User: A glutamate on one of the target's helices sits at the center of this site. The target is a zinc finger DksA/TraR C4-type domain-containing protein from Microbacterium, possibly just one domain of it. The binder is an antibody Fv, with its heavy chain (HC) and light chain (LC) each numbered sequentially.

Target: MSVDTAFSSAPTVDYTRTRQFLQKELEEREAAIRESRPTSAPNVDPVSWATSQATQRVIDQITAALERIDAGTYGRCIRCRGPIVAARLEIMPYAENCIDCQRDVDRR

Starting design: VH: EVQLQQSGAELVKPGASVKLSCTASGFTITTYSIHWVKQRPEQGLEWIGRIFSRDGSIKYDPKFQGKATITADTSSNTAYLQLSSLTSEDTAVYYCARRMSMDYWGQGTTLTVSS VL: DIVLTQSQKFMSTSVGDRVSVTCKASQNIDDYLAWYQQKPGQSPKALIYSASTRYSGVPDRFTGSGSGTDFTLTISNVQSEDLAEYFCQQYYGGTATFGGGTKLEIK

Modelled complex:
């Protein structure tokens, strides 16, 4: 059953600067990954592959954060649905989890 | 390259249910919301709803609440639209699209509801 | 809730002309407005997002403008391949609705 969440309400906070910042970060990281794309198999150049995968994970987080801004659900933890502290979002605007849930994710 | 590949045309009887699919390549469906849009001749485009599987949020246009069920299977990178209690009003082309600004669209699936 | 009105259902123009397709929102939607082109028998193709930002590969002759409630897609130096229906779409507040469409005919 599809469930409509409170995250779907109309945006009341102006995230224009956050959107602009995230879009710039996205473009820069996408450019970086194109310039450093591994040319060898993963078993031949594992460091280059690990760097590429880590960069892609951040690209995915930034992309999803931009989507959450547009969808009106930005600022809520994707695991527990609780608020992400504003100070955390100021430092890492693409953060998806509150600090407690992030510690659980990092432990895995 | 980004692509949304939709399932083939369907011919179904009134009262039945149907499940349409939209398989993504070139991106992971958890990264973007996936939208379903209905188009009938002379009726234009009607937003059905969307799923953003990364945070589990789903939203429907009120007109389709109870008619449409949107789901996703992240392991197959596929989104689904199920339509229930079909009538002739459900005869249409159905599109899937990516993102709130719908930057990529599938090729469309024609659904015909006929006795 | 949010209604998008494209007051001109049909427009006729000539190659080389400049034409403007309008879209009016029933409430302020800031810049959460996209434009699409749909040629006969095809799925929609994305042209513009955030009211004025062109997607990669979209010709410079397509220009989006406006914010708030009044939006315009301007096609300068119209080409024969621009024969299509043009739709606006809002995505304010996590929902979407479409305008009724404007069919552009080229003489």

How do they meet?

Advisor: Every structure and effect here is predicted, with no binding measurements behind it. That glutamate, the target's Glu67, hydrogen-bonds to HC Ser33 and HC Met100 and lies against HC Phe52. The HC loops also cover the target's nearby Thr63, Ala64, Arg68 and Ala71 and reach its loop residues Ile78, Arg81 and Glu96. The LC meets the target's Arg19 and Asp70.

User: Tell me if HC p.Phe52Met with HC p.Arg54Asn compromises binding.

Advisor: No, predicted binding is about the same. In CDR-H2, Met52 keeps phenylalanine's contacts with the target's Glu67 and Arg68, trading Ala64 for Ala71. Asn54 loses arginine's salt bridge to the target's Glu96 but also removes a positive charge near its Arg68, so the effects may cancel. The starting design stays.

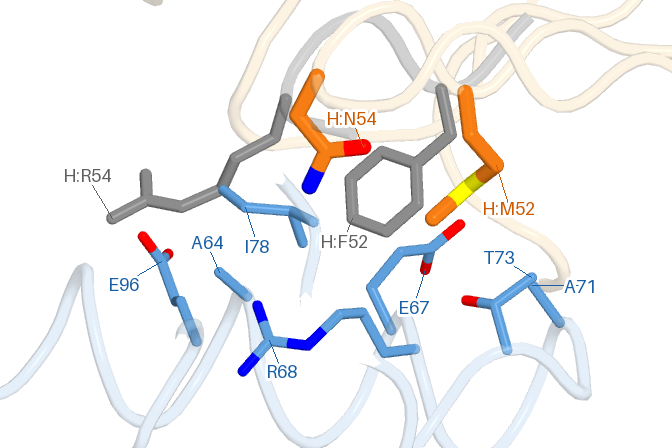
HC p.Phe52Met and p.Arg54Asn near the target's Glu67, Arg68 and Glu96, with old side chains gray, new ones orange and target residues blue. Each close-up shows one of several predicted models, with close polar atoms joined by dashes; the text follows the consensus of the predictions, so the two can differ.

User: What consequence does HC p.Arg99Tyr have for binding?

Advisor: Predicted binding becomes much weaker. Arg99, in CDR-H3, only grazes the target's Glu67, yet the tyrosine mutant has no reliable placement on the target. A positive charge near that glutamate may matter more than the light contact suggests.

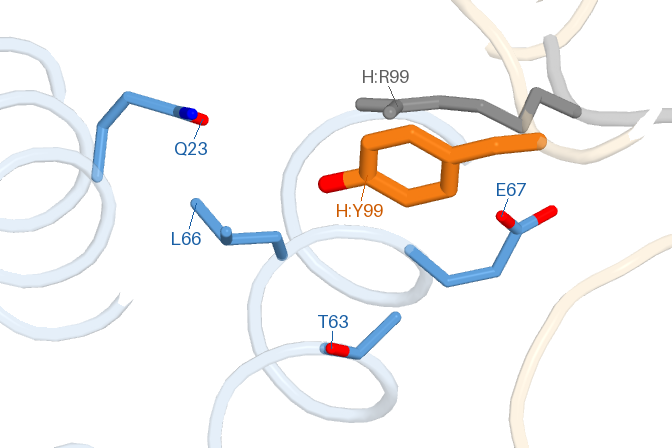
HC p.Arg99Tyr with the target's Thr63, Leu66 and Glu67.

User: Might the mutant with HC p.Thr31Ile and LC p.Tyr49Asp be expected to bind more poorly?

Advisor: No, it should bind better, and it becomes the best design so far. In CDR-H1, Thr31 touches the target's Thr63, while the larger isoleucine also reaches Asp60. LC position 49, in the framework, makes no lasting target contact with either residue. LC Asp31 and LC Tyr32 lose touch with the target's Arg19. Neither mutation can be credited alone.

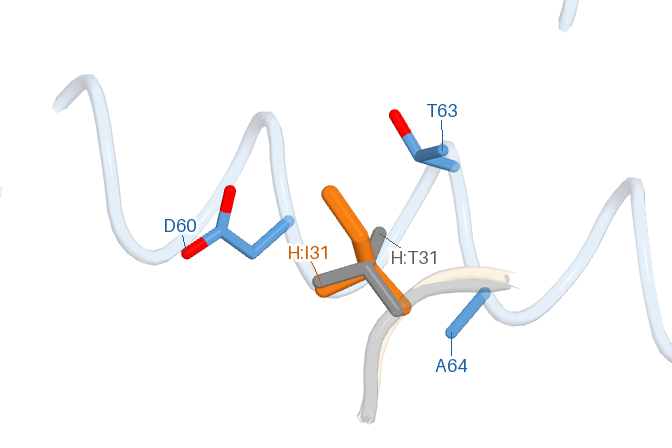
HC p.Thr31Ile with the target's Asp60, Thr63 and Ala64.

User: Can you tell me whether HC p.Ile31Thr with HC p.Arg99Ser improves or worsens binding?

Advisor: It greatly worsens predicted binding. Ile31 lies against the target's Asp60 and Thr63 and Arg99 skims Glu67, but the mutant cannot be placed with confidence. The starting design tolerates Thr31, so losing the arginine is the likelier cause.

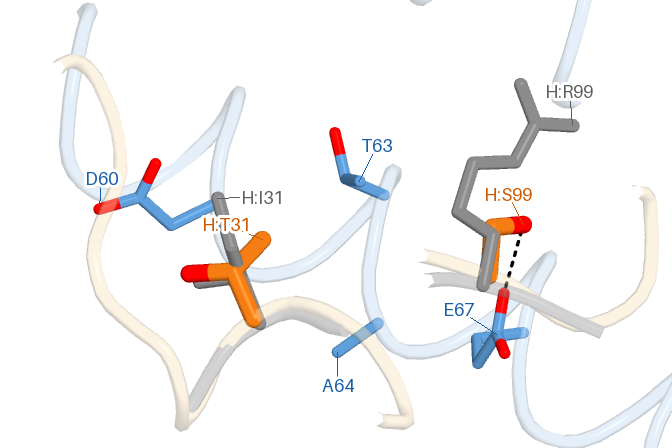
HC p.Ile31Thr and p.Arg99Ser with the target's Asp60, Thr63 and Glu67.

User: I'm thinking about HC p.Arg99Tyr again, now on the best design so far. Worth it?

Advisor: Probably not; binding is predicted to fall sharply. Arginine's light touch on the target's Glu67 again gives way to an uncertain placement. Both a large and a small uncharged replacement fare poorly, which points to charge more than size.

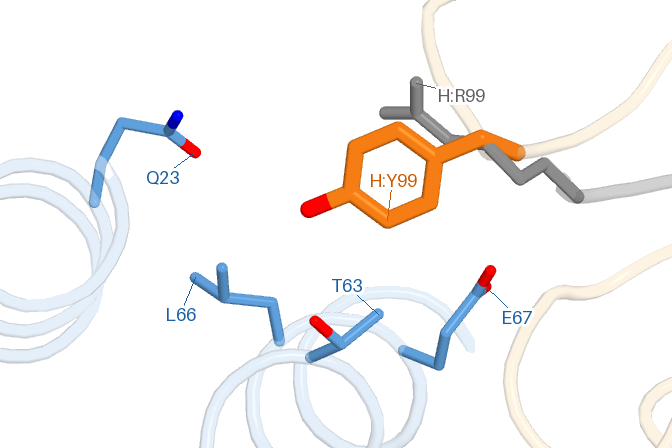
HC p.Arg99Tyr with the target's Gln23, Leu66 and Glu67.

User: Tell me if LC p.Tyr91Leu compromises binding.

Advisor: Yes, severely, according to the prediction. Tyr91, in CDR-L3, rests against the target's Asp70, and with leucine no dependable arrangement emerges. The broad ring may supply support that a branched aliphatic side chain cannot.

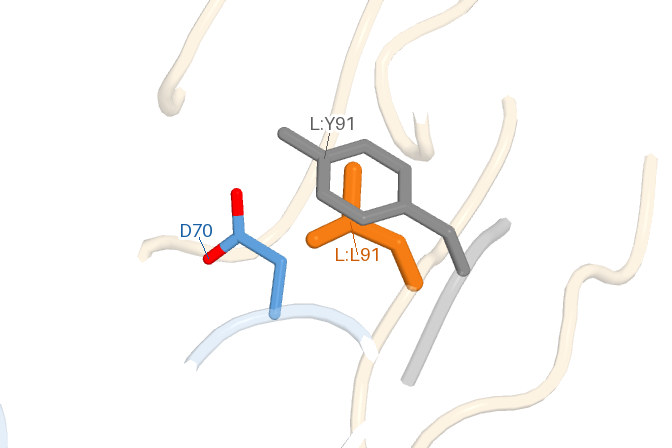
LC p.Tyr91Leu with the target's Asp70.

User: What does LC p.Tyr32Lys do to binding?

Advisor: Predicted binding becomes stronger, making this the best design so far. This CDR-L1 position gives up its contact with the target's Asp70 and puts a positive charge near its Arg19, while HC Asp55 gains contact with its Arg68. Lysine might suit the nearby acidic Asp70, but no salt bridge appears, and the contacts don't readily explain the gain.

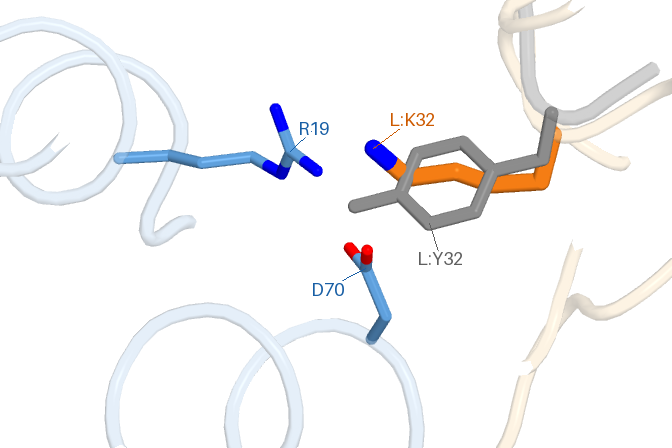
LC p.Tyr32Lys with the target's Arg19 and Asp70.

User: Might the HC p.Ser33His mutant be expected to bind more poorly?

Advisor: No, better binding is expected, and it is now the best design so far. In CDR-H1, histidine keeps serine's backbone and side-chain hydrogen bonds with the target's Glu67. The binder shifts, bringing HC Tyr32 and HC Arg99 against that glutamate. HC Arg50 loses a hydrogen bond to the target's Ala71 backbone, and HC Asp55 lets go of the target's Arg68 and Thr73. Enclosing Glu67 more fully may outweigh those losses.

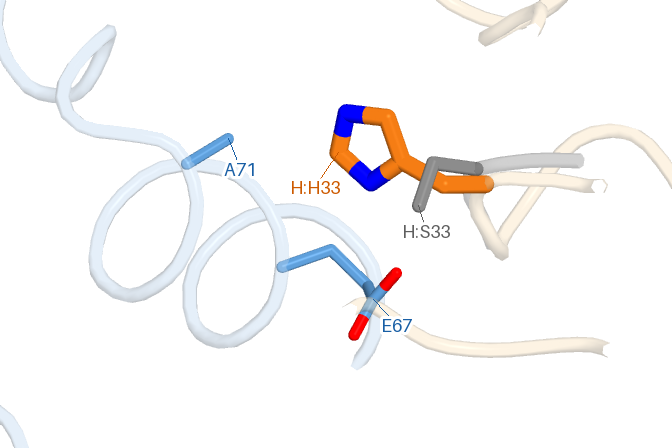
HC p.Ser33His with the target's Glu67 and Ala71.

User: Does HC p.Asp55Glu with HC p.Met100Asn improve or worsen binding?

Advisor: It worsens predicted binding by a wide margin. In CDR-H2, Glu55 keeps aspartate's contacts with the target's Ile78 and Arg81 and adds a salt bridge to Arg68. In CDR-H3, Met100 lies across the target's Asp70 and Ala71 and makes a backbone hydrogen bond with Glu67, whereas the shorter, polar asparagine only brushes them. That loss is the likelier cause, though neither mutation is tested alone.

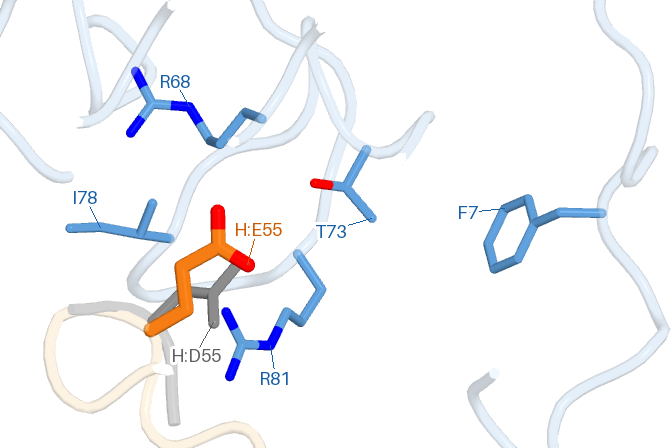
HC p.Asp55Glu with the target's Arg68, Ile78 and Arg81.

User: I'm thinking about HC p.Gly56Asn. Worth it?

Advisor: Not for binding; little change is expected, so Gly56 stays. This CDR-H2 glycine has no stable target contact, and asparagine only skims the target's Arg81. HC Asp55 gains a salt bridge to the target's Arg68, without evident benefit.

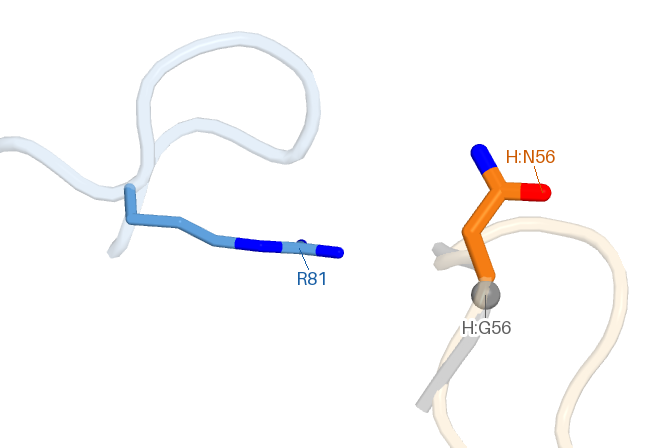
HC p.Gly56Asn with the target's Arg81.

User: Tell me if the reversal LC p.Lys32Tyr compromises binding.

Advisor: Yes, predicted binding drops. Tyrosine regains contact with the target's Asp70 and removes the positive charge beside its Arg19, while HC Arg54 comes near the target's like-charged Arg68. Lysine is thus favored in both directions, for reasons the contacts leave unclear.

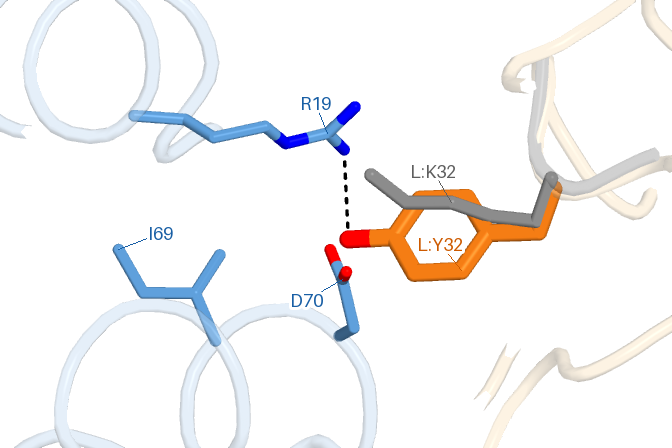
LC p.Lys32Tyr with the target's Arg19, Ile69 and Asp70.

User: What consequence does HC p.His33Tyr have?

Advisor: Predicted binding becomes weaker. Tyrosine keeps the backbone hydrogen bond with the target's Glu67 and reaches Ala71, but lacks the side-chain hydrogen bond that histidine and serine make. HC Met100 also loses its bond to Glu67. The longer ring probably fits less well around the glutamate.

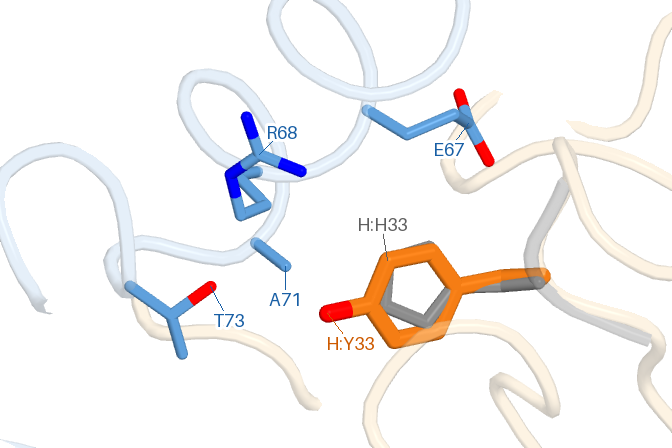
HC p.His33Tyr with the target's Glu67, Arg68 and Ala71.

User: Might HC p.Ile31Ala be expected to weaken binding?

Advisor: No, binding should be similar, and Ile31 stays. Alanine still touches the target's Asp60 and Thr63, although HC Tyr32 slips off Glu67. Isoleucine's bulk appears unnecessary here.

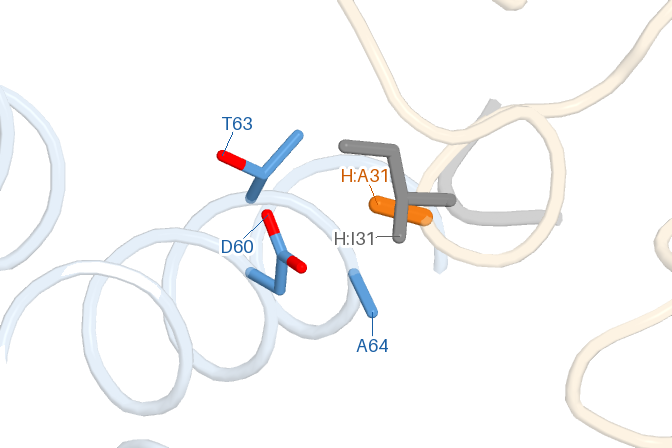
HC p.Ile31Ala with the target's Asp60, Thr63 and Ala64.

User: Can you tell me whether HC p.Tyr32Lys with HC p.Met100His improves or worsens binding?

Advisor: It makes predicted binding far worse. Lys32, in CDR-H1, keeps tyrosine's contacts with the target's Thr63 and Glu67. His100 still meets the target's Asp70 but loses methionine's hold on Ala71 and Glu67. HC Arg99 and LC Tyr91 also pull away from the target's Glu67 and Asp70, respectively. Suspicion again falls on replacing the flexible, nonpolar methionine, though the pairing leaves that open.

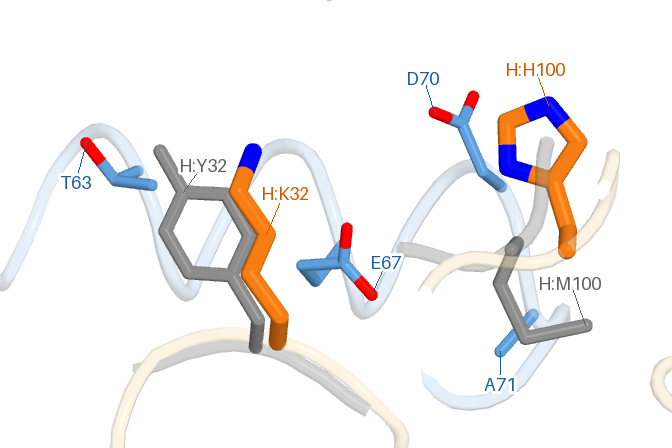
HC p.Tyr32Lys and p.Met100His with the target's Thr63, Glu67, Asp70 and Ala71.

User: I'm thinking about HC p.Asp55Glu with LC p.Tyr91Asp. Worth it?

Advisor: Probably not; binding is predicted to fall. Glu55 keeps the contacts with the target's Ile78 and Arg81, and adds contact with Arg68 and a hydrogen bond to Thr73. Asp91 loses tyrosine's contact with the target's Asp70. As with leucine, losing the ring may be the cost, and like charges could add to it, but the two mutations cannot be separated.

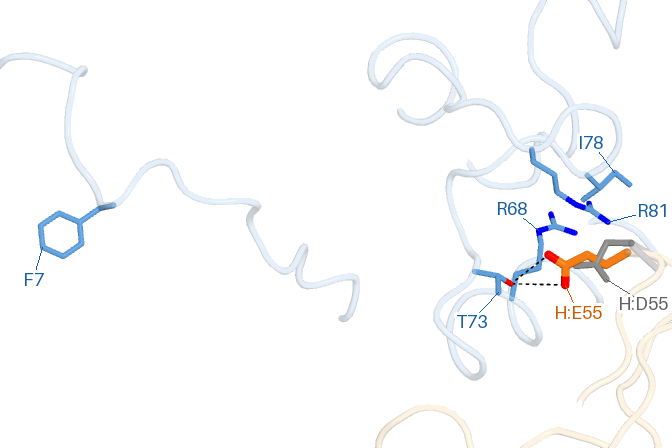
HC p.Asp55Glu with the target's Arg68, Thr73, Ile78 and Arg81.

User: Which design comes out best overall?

Advisor: The one carrying HC p.Thr31Ile, HC p.Ser33His, LC p.Tyr32Lys and LC p.Tyr49Asp. It is predicted to bind far better than the starting design, with a confidently modelled interface.

Final design: VH: EVQLQQSGAELVKPGASVKLSCTASGFTITIYHIHWVKQRPEQGLEWIGRIFSRDGSIKYDPKFQGKATITADTSSNTAYLQLSSLTSEDTAVYYCARRMSMDYWGQGTTLTVSS VL: DIVLTQSQKFMSTSVGDRVSVTCKASQNIDDKLAWYQQKPGQSPKALIDSASTRYSGVPDRFTGSGSGTDFTLTISNVQSEDLAEYFCQQYYGGTATFGGGTKLEIK

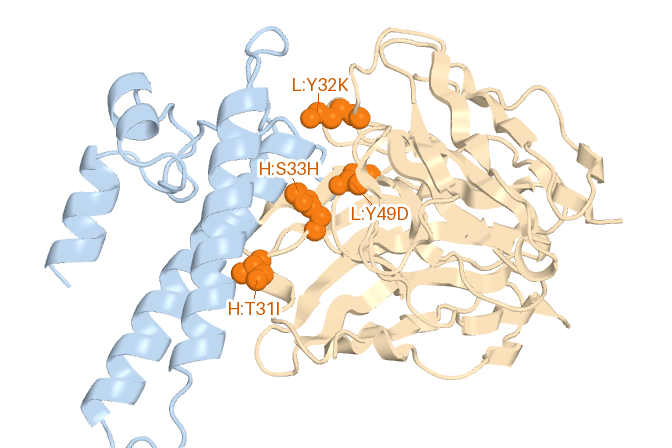
The whole final complex, with the target pale blue, the binder pale orange and side chains that differ from the start as orange spheres.

User: What does this target want from a binder?

Advisor: The predictions favor surrounding its Glu67: a hydrogen-bonding histidine at HC 33, an arginine at HC 99, which forms a salt bridge with it in the final design, and HC Tyr32 and HC Phe52 alongside. Next to that, they favor a flexible, nonpolar methionine at HC 100 across the target's Asp70 and Ala71, and an aromatic tyrosine at LC 91 against Asp70. Lysine is preferred to tyrosine at LC 32, despite the target's nearby Arg19.

HC 31, HC 56 and the HC 52 and 54 pair tolerate the changes tried, and an added salt bridge to the target's Arg68 brings no evident gain. The predictions argue against uncharged residues at HC 99, tyrosine at HC 33 and losing the ring at LC 91. With less certainty, since those mutations come only in pairs, they also argue against polar replacements for HC Met100.